The target is NSFL1 cofactor p47.

Target sequence: MCSILFSTAPQVLNTSSPAQQAENEAKASSSILINEAEPTTNIQIRLADGGRLVQKFNHSHRISDIRLFIVDARPAMAATSFVLMTTFPNKELADENQTLKEANLLNAVIVQRLT

Starting nanobody, numbered sequentially along the chain: EVQLVESGGGLVQPGGSLRLSCAASGRTSSLGVMAWFRQAPGQEREFVAGIYSHNGRTLYADSVRGRFTNSRDNSKNTLYLQMNSLRAEDTAVYYCAAAELGRSFRGFVPSSMKYWGQGTLVTVSS

Structure prediction before any mutation:
């Protein structure tokens, strides 16, 4: 069994087929409503299952919209406990009502950590 | 303080429909999410459907996706759960829950919910 056992937490199993995962990720991307007349930014998201996604948001989107994107891309995460973290410094993004601009997350890398 | 009151439960035949309501009162402006959970006898509470206040986006447990619709009437501070194509395994006490999107919210799990209603019983039986 080729393993992802180097993770510090139990690997969240992605039970979707590769095709279903790609479909879920496409639906997640299309569910983010972008106003192109307003400032945008790209956010890199490192998922608990080792996946890495890049998604465009408006500066006025909120951290909770990143959580929603993750759950759309990985539906099992809706009822799974996790937090969102920055990578340098490592910091929990506790106030998910903040906009990406308010939280200084423009062009950031955000990590999903199971709790 | 926030108070949640569920209504609309009852007895329904398999394949039938039922609409649950959850009226929220008190300091509801701070609520970032609302959700439905359910608990069958001898089981733990499980997530059914959730909604984010700021954009109205809804999330569903896989077991109810396509059959249940979660919606909110902002003018009445009321969350609805439209349940269609009901099955015997949907029999449970249904709870409304809510939380702020602060430090305590980690997802739609019971431990992340700050406020709970008393529950309304749904029985699906022929």
């Amino acid at each position: 069994m080729c393993s992802i056992l180097f993770s510090t937490a139990p690997q969240v199993l992605n039970t979707s087929s590769p095709a279903q995962q790609a479909e879920n990720e496409a639906k997640a991307s299309s569910s983010i409503l972008i106003n192109e007349a307003e400032p945008t930014t790209n956010i890199q998201i490192r998922l608990a299952d080792g996946g890495r996604l890049v998604q465009k948001f408006n500066h006025s989107h909120r951290i909770s919209d990143i959580r929603l994107f993750i759950v759309d891309a990985r539906p099992a995460m809706a009822a799974t406990s996790f937090v969102l973290m920055t990578t340098f410094p490592n910091k929990e993004l506790a106030d998910e009502n903040q906009t990406l601009k308010e939280a200084n997350l423009l062009n950031a890398v955000i990590v999903q950590r199971l709790t | 303080e926030v108070q949640l009151v569920e209504s609309g439960g009852g007895l329904v035949q398999p394949g039938g429909s039922l609409r649950l309501s959850c009226a929220a009162s008190g300091r509801t402006s701070s609520l970032g999410v609302m959700a439905w959970f359910r608990q069958a006898p001898g089981q733990e509470r499980e997530f059914v459907a959730g909604i984010y206040s700021h954009n109205g986006r809804t999330l569903y447990a896989d077991s109810v996706r396509g059959r249940f619709t979660n919606s909110r009437d902002n003018s009445k501070n009321t969350l609805y759960l439209q349940m269609n194509s009901l099955r015997a395994e949907d029999t449970a006490v249904y709870y409304c829950a809510a939380a702020e999107l602060g430090r305590s919210f980690r997802g739609f799990v019971p431990s992340s919910m700050k406020y709970w209603g008393q529950g309304t019983l749904v029985t699906v039986s022929s």

Nothing here was measured: the structures and the effects on binding are all computational predictions.

## Step 1: R57->E and F108->A

In the starting binder, R57 of CDR2 lay against target L68 and formed a salt bridge with D72, while F108 of CDR3 shared a backbone hydrogen bond with target A78. Predicted binding after R57->E and F108->A deteriorated sharply.

No reliable pose emerged. A glutamate facing target D72 would plausibly be repelled, though losing the phenylalanine may also have mattered.

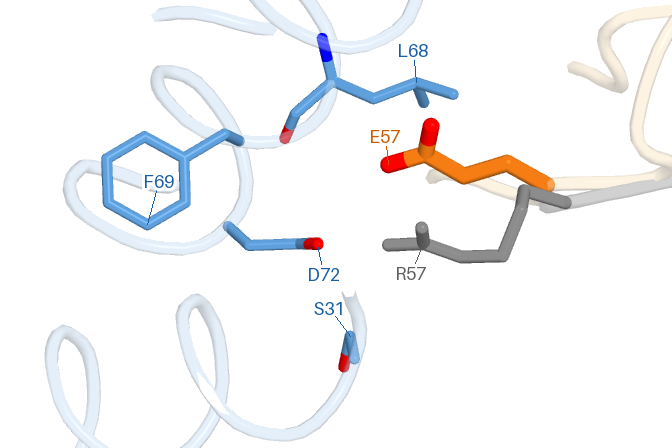
R57->E overlaid on the earlier pose, with the old side chain gray, the new one orange, and target S31, L68, F69 and D72 blue. Here and below, any dashes link polar atoms that lie close in one sampled model; only those that persist from model to model count as bonds in the text.

## Step 2: Y52->E

Binder Y52, in CDR2, rested on target helix residues S64 and L68. Computed affinity after Y52->E stood far below that of the running best, still the starting design.

This variant could not be placed with confidence either. The likely cost was trading an aromatic ring for a charge beside a leucine.

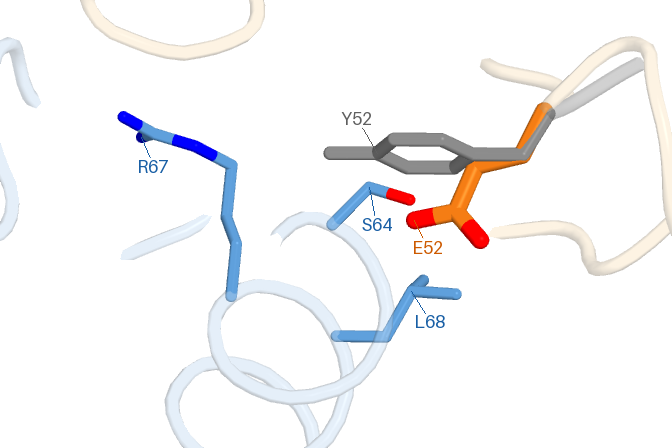
Y52->E overlaid on the earlier pose, with target S64, R67 and L68.

## Step 3: L59->V and L101->E

Binder L59 in CDR2 touched target L68 and V71; binder L101 in CDR3 touched target S64 and N97 and shared a backbone hydrogen bond with E96. With L59->V and L101->E, the modelled association was stronger than in the running best, and both were carried forward.

The valine met target V71 and A78. The glutamate formed a salt bridge with target R62 and hydrogen-bonded to N97, while binder H54 stopped packing against target D65. An acid may suit this polar patch better than leucine, but neither substitution was tested alone.

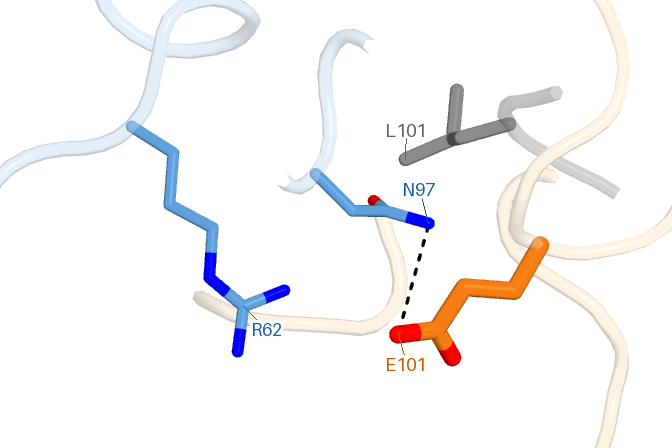
L101->E with target R62 and N97, the old binder overlaid on the new pose.

## Step 4: R57->K and S112->F

Binder R57 still engaged target L68 and D72, whereas S112 in CDR3 had no lasting contact. With R57->K and S112->F, the binder was predicted to rank below the running best.

The lysine kept both contacts and added a hydrogen bond to target S31. The phenylalanine only grazed target S81, and binder V109 came off target T80. Perhaps the bulky ring disturbed CDR3, or lysine paired less well than arginine.

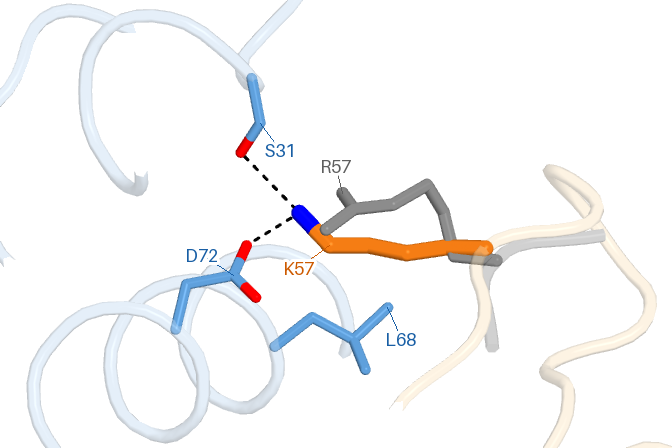
R57->K with target S31, L68 and D72.

## Step 5: Y52->R and R57->K

Binder Y52 and R57 both leaned on target L68, with R57 also bridging to target D72. Modelled binding after Y52->R and R57->K deteriorated greatly.

Those contacts survived, but the new arginine sat close to target R67, and binder F108 no longer packed against target A78. Repulsion between the arginines is a reasonable explanation, although the lysine may have contributed.

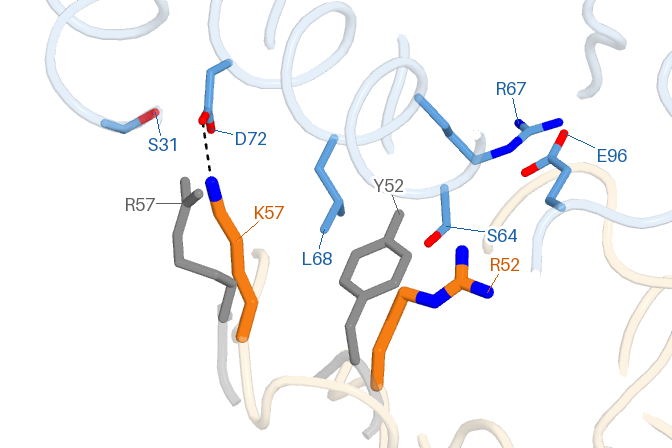
Y52->R and R57->K with target S31, S64, R67, L68, D72 and E96.

## Step 6: N55->K and R106->I

Binder N55 in CDR2 hydrogen-bonded to target D65. Binder R106 in CDR3 paired with target E92, touched V83, and bonded through its backbone to R67 and F82. Predicted affinity after N55->K and R106->I stood below that of the running best.

The isoleucine kept the backbone bonds and touched target S81, but lost E92 and V83. The lysine merely brushed target H61 and D65. Each substitution removed a polar interaction, so either could explain the decline.

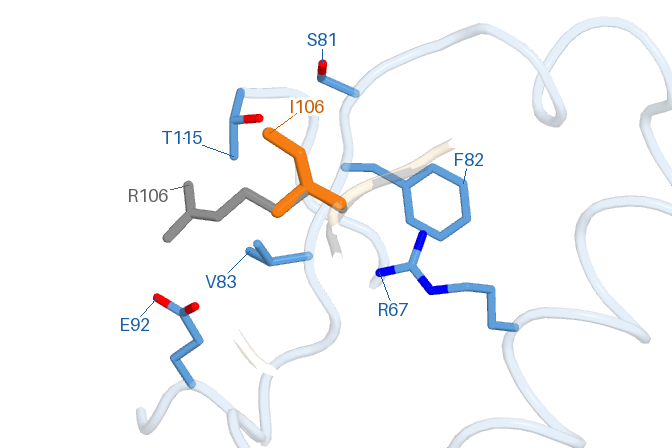
R106->I with target R67, S81, F82, V83, E92 and T115.

## Step 7: G32->F and H54->Y

Binder G32 in CDR1 had no persistent contact, and H54 in CDR2 touched target R62 and hydrogen-bonded to D65. In the variant with G32->F and H54->Y, binding was predicted to be stronger, and it became the running best.

The phenylalanine covered target S64, E96 and N97. The tyrosine lay along target R62, S64 and D65, hydrogen-bonding to the latter two. Elsewhere in the binder, S104 gained a hydrogen bond to target E92, V109 moved from target T80 to S81, and V59 and F108 lost their packing against target V71 and A78, respectively. The two rings probably helped by filling space around target S64.

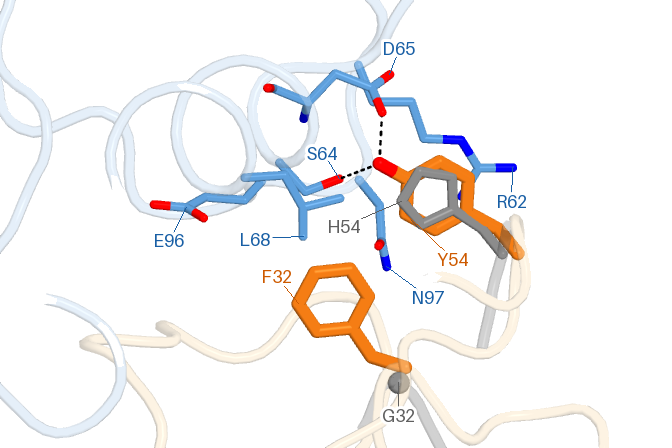
G32->F and H54->Y with target R62, S64, D65, L68, E96 and N97.

## Step 8: R57->K and F105->V

Binder R57 met target L68 and D72, while F105 in CDR3 held target R67 through packing and a backbone hydrogen bond. With R57->K and F105->V, the expected binding ranked below that of the running best.

The valine retained only the backbone bond. The lysine stayed on target L68 and reached the backbone of S31, but lost D72. Binder S104 gained contact with target A94, apparently too little to offset these losses.

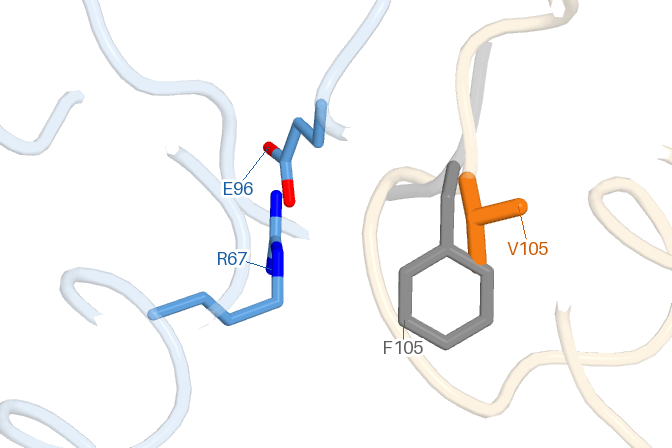
F105->V with target R67 and E96.

## Step 9: S104->R

Binder S104 in CDR3 hydrogen-bonded to target E92. Computed binding after S104->R remained comparable, and the serine stayed.

The arginine formed a salt bridge with the same glutamate. The cost of desolvating and ordering a long side chain may have cancelled any gain.

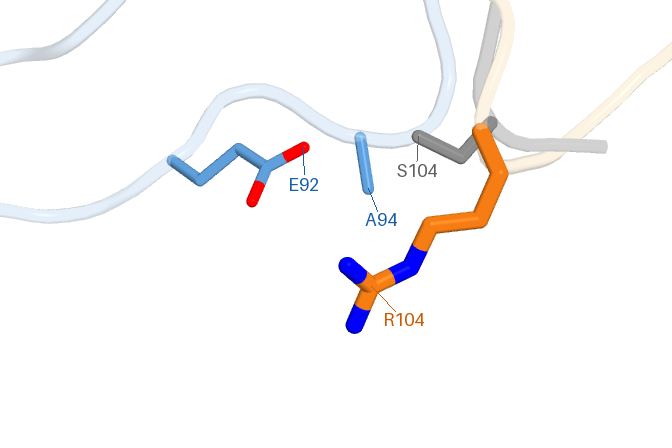
S104->R with target E92 and A94.

## Step 10: Y54->H and V59->L

Binder Y54 engaged target R62, S64 and D65, and binder V59 touched target A78. After Y54->H and V59->L restored the starting residues, predicted affinity stood below that of the running best.

The histidine kept target R62 and a hydrogen bond to D65 but lost S64. The leucine returned to target L68 and V71, and binder E101 and G102 gained hydrogen bonds to target N97 and D95, respectively. The decline is consistent with the tyrosine's broader contact mattering, without isolating it.

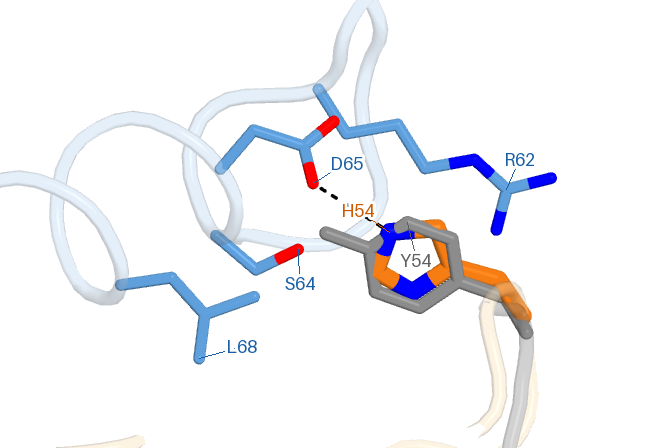
Y54->H with target R62, S64, D65 and L68.

## Step 11: Y54->E

Y54->E alone replaced the binder ring lying across target R62, S64 and D65. The variant's modelled hold on the target was far weaker than that of the running best.

The glutamate scarcely reached target R62; binder F32 also lost target N97, and binder S104 lost target E92. Despite the nearby arginine, this site seems to favor a ring, and target D65 probably repels an acid.

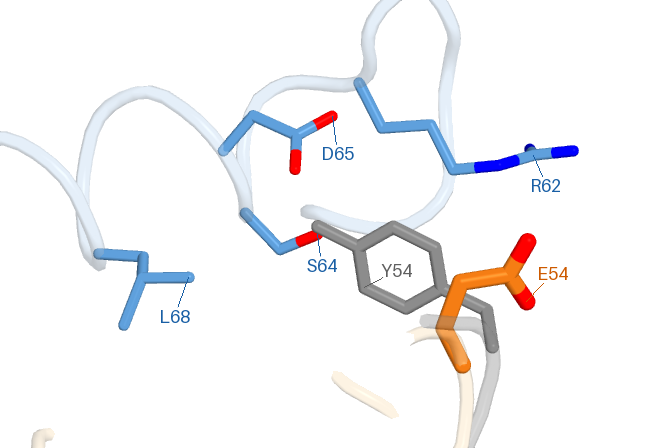
Y54->E with target R62, S64, D65 and L68.

## Step 12: Y52->E and R57->A

Binder Y52 rested on target S64 and L68, and binder R57 on target L68 and D72. With Y52->E and R57->A, the binder was predicted to rank far below the running best.

There was no trustworthy pose to inspect. Y52->E had already been damaging alone, so the result says little about the alanine.

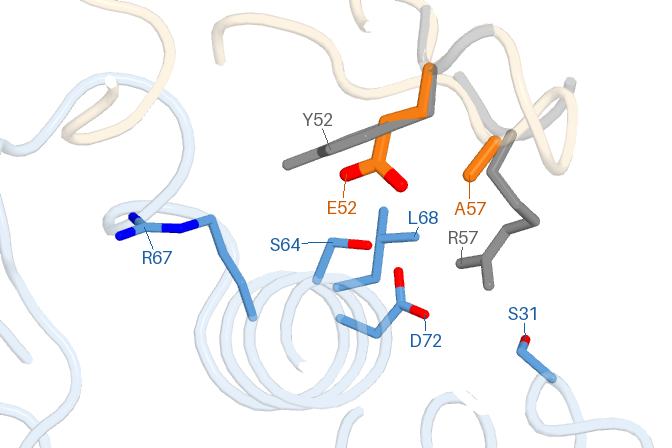
Y52->E and R57->A overlaid on the earlier pose, with target S31, S64, R67, L68 and D72.

## Step 13: Y52->S and Y54->F

Together, binder Y52 and Y54 covered target R62, S64, D65 and L68. Predicted binding after Y52->S and Y54->F deteriorated severely.

The serine hardly met target L68, and the phenylalanine kept only target R62. Binder R57 and V59 gained contacts with target S31 and V71, respectively, and binder E101 traded packing for a hydrogen bond at target N97. The missing ring at binder position 52 and missing hydroxyl at 54 are both plausible causes.

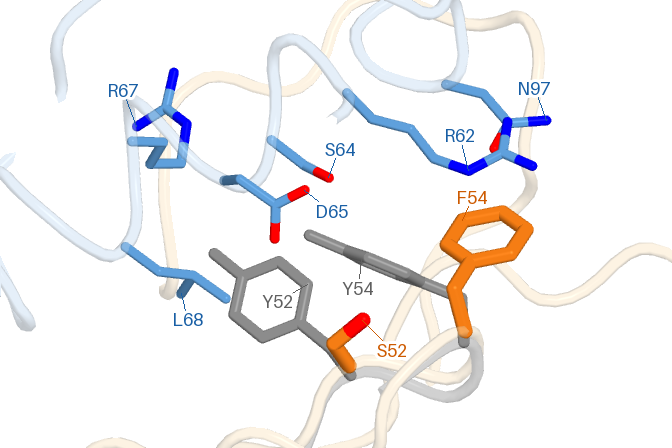
Y52->S and Y54->F with target R62, S64, D65, R67, L68 and N97.

## Step 14: G107->S

Binder G107 in CDR3 made only glancing contact with target R67 and T80. In the G107->S variant, computed binding was much weaker than in the running best.

The serine hydrogen-bonded to the target backbone at M77, A78 and T80, and binder R103 reached target A94. However, binder S104 and F105 lost their hydrogen bonds to target E92 and R67, respectively. Glycine probably permits a loop shape or close approach that serine cannot match.

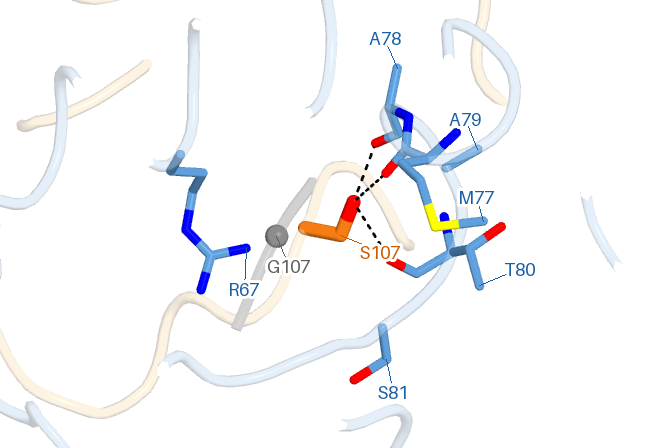
G107->S with target R67, M77, A78, A79, T80 and S81.

## Step 15: A99->L

Binder A99, at the start of CDR3, had no stable contact with the target. With A99->L, the binder was predicted to rank above the running best, and the substitution was kept.

The leucine made no lasting contact either, so direct contacts do not explain the gain. Binder F105 acquired a backbone hydrogen bond with target A94 while binder S104 lost target E92, suggesting an indirect effect on the loop.

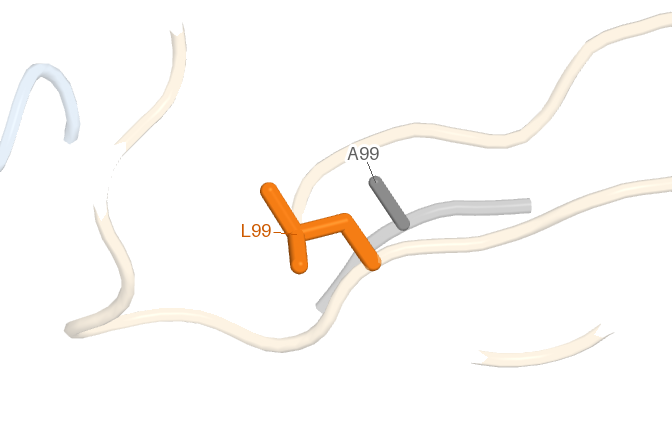
A99->L, with no target residue near enough to draw.

## The resulting design

The overall best design carried G32->F, H54->Y, L59->V, A99->L and L101->E. It was predicted to bind far better than the start, with a confidently modelled interface.

Final sequence: EVQLVESGGGLVQPGGSLRLSCAASGRTSSLFVMAWFRQAPGQEREFVAGIYSYNGRTVYADSVRGRFTNSRDNSKNTLYLQMNSLRAEDTAVYYCAALEEGRSFRGFVPSSMKYWGQGTLVTVSS

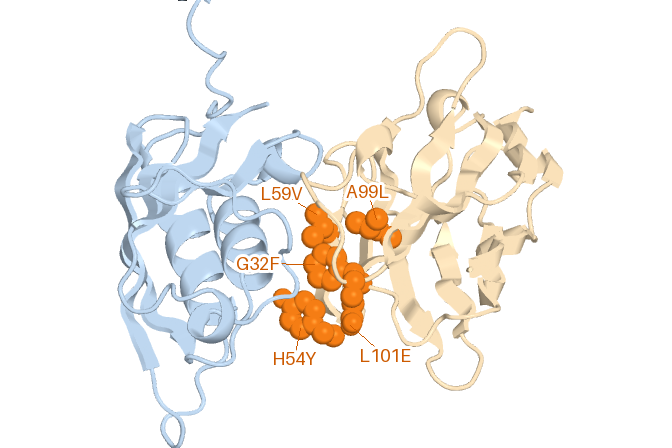
The whole final complex, with the target pale blue, the binder pale orange and side chains that differ from the start as orange spheres.

## What this target wants

The predictions favor aromatic side chains around target R62 to L68: binder F32 over S64 and the neighboring loop, Y52 on S64 and L68, Y54 hydrogen-bonding to S64 and D65, and F105 against R67. They also favor keeping partners for the target's acids: binder N55 for D65, R57 for D72 and R106 for E92. Leucine is preferred to alanine at binder position 99, while V59 and E101 are supported as a pair, although the latter's salt bridge was absent from the final model. Many of these preferences rest on paired substitutions.

The predictions argue against an acid at binder position 52 or 54, and against serine in place of G107. Every variant that replaced binder Y52 or R57 fared worse, though R57 was never changed alone. A new hydrogen bond or salt bridge did not by itself ensure better predicted binding, so each should be weighed against the contacts it displaces.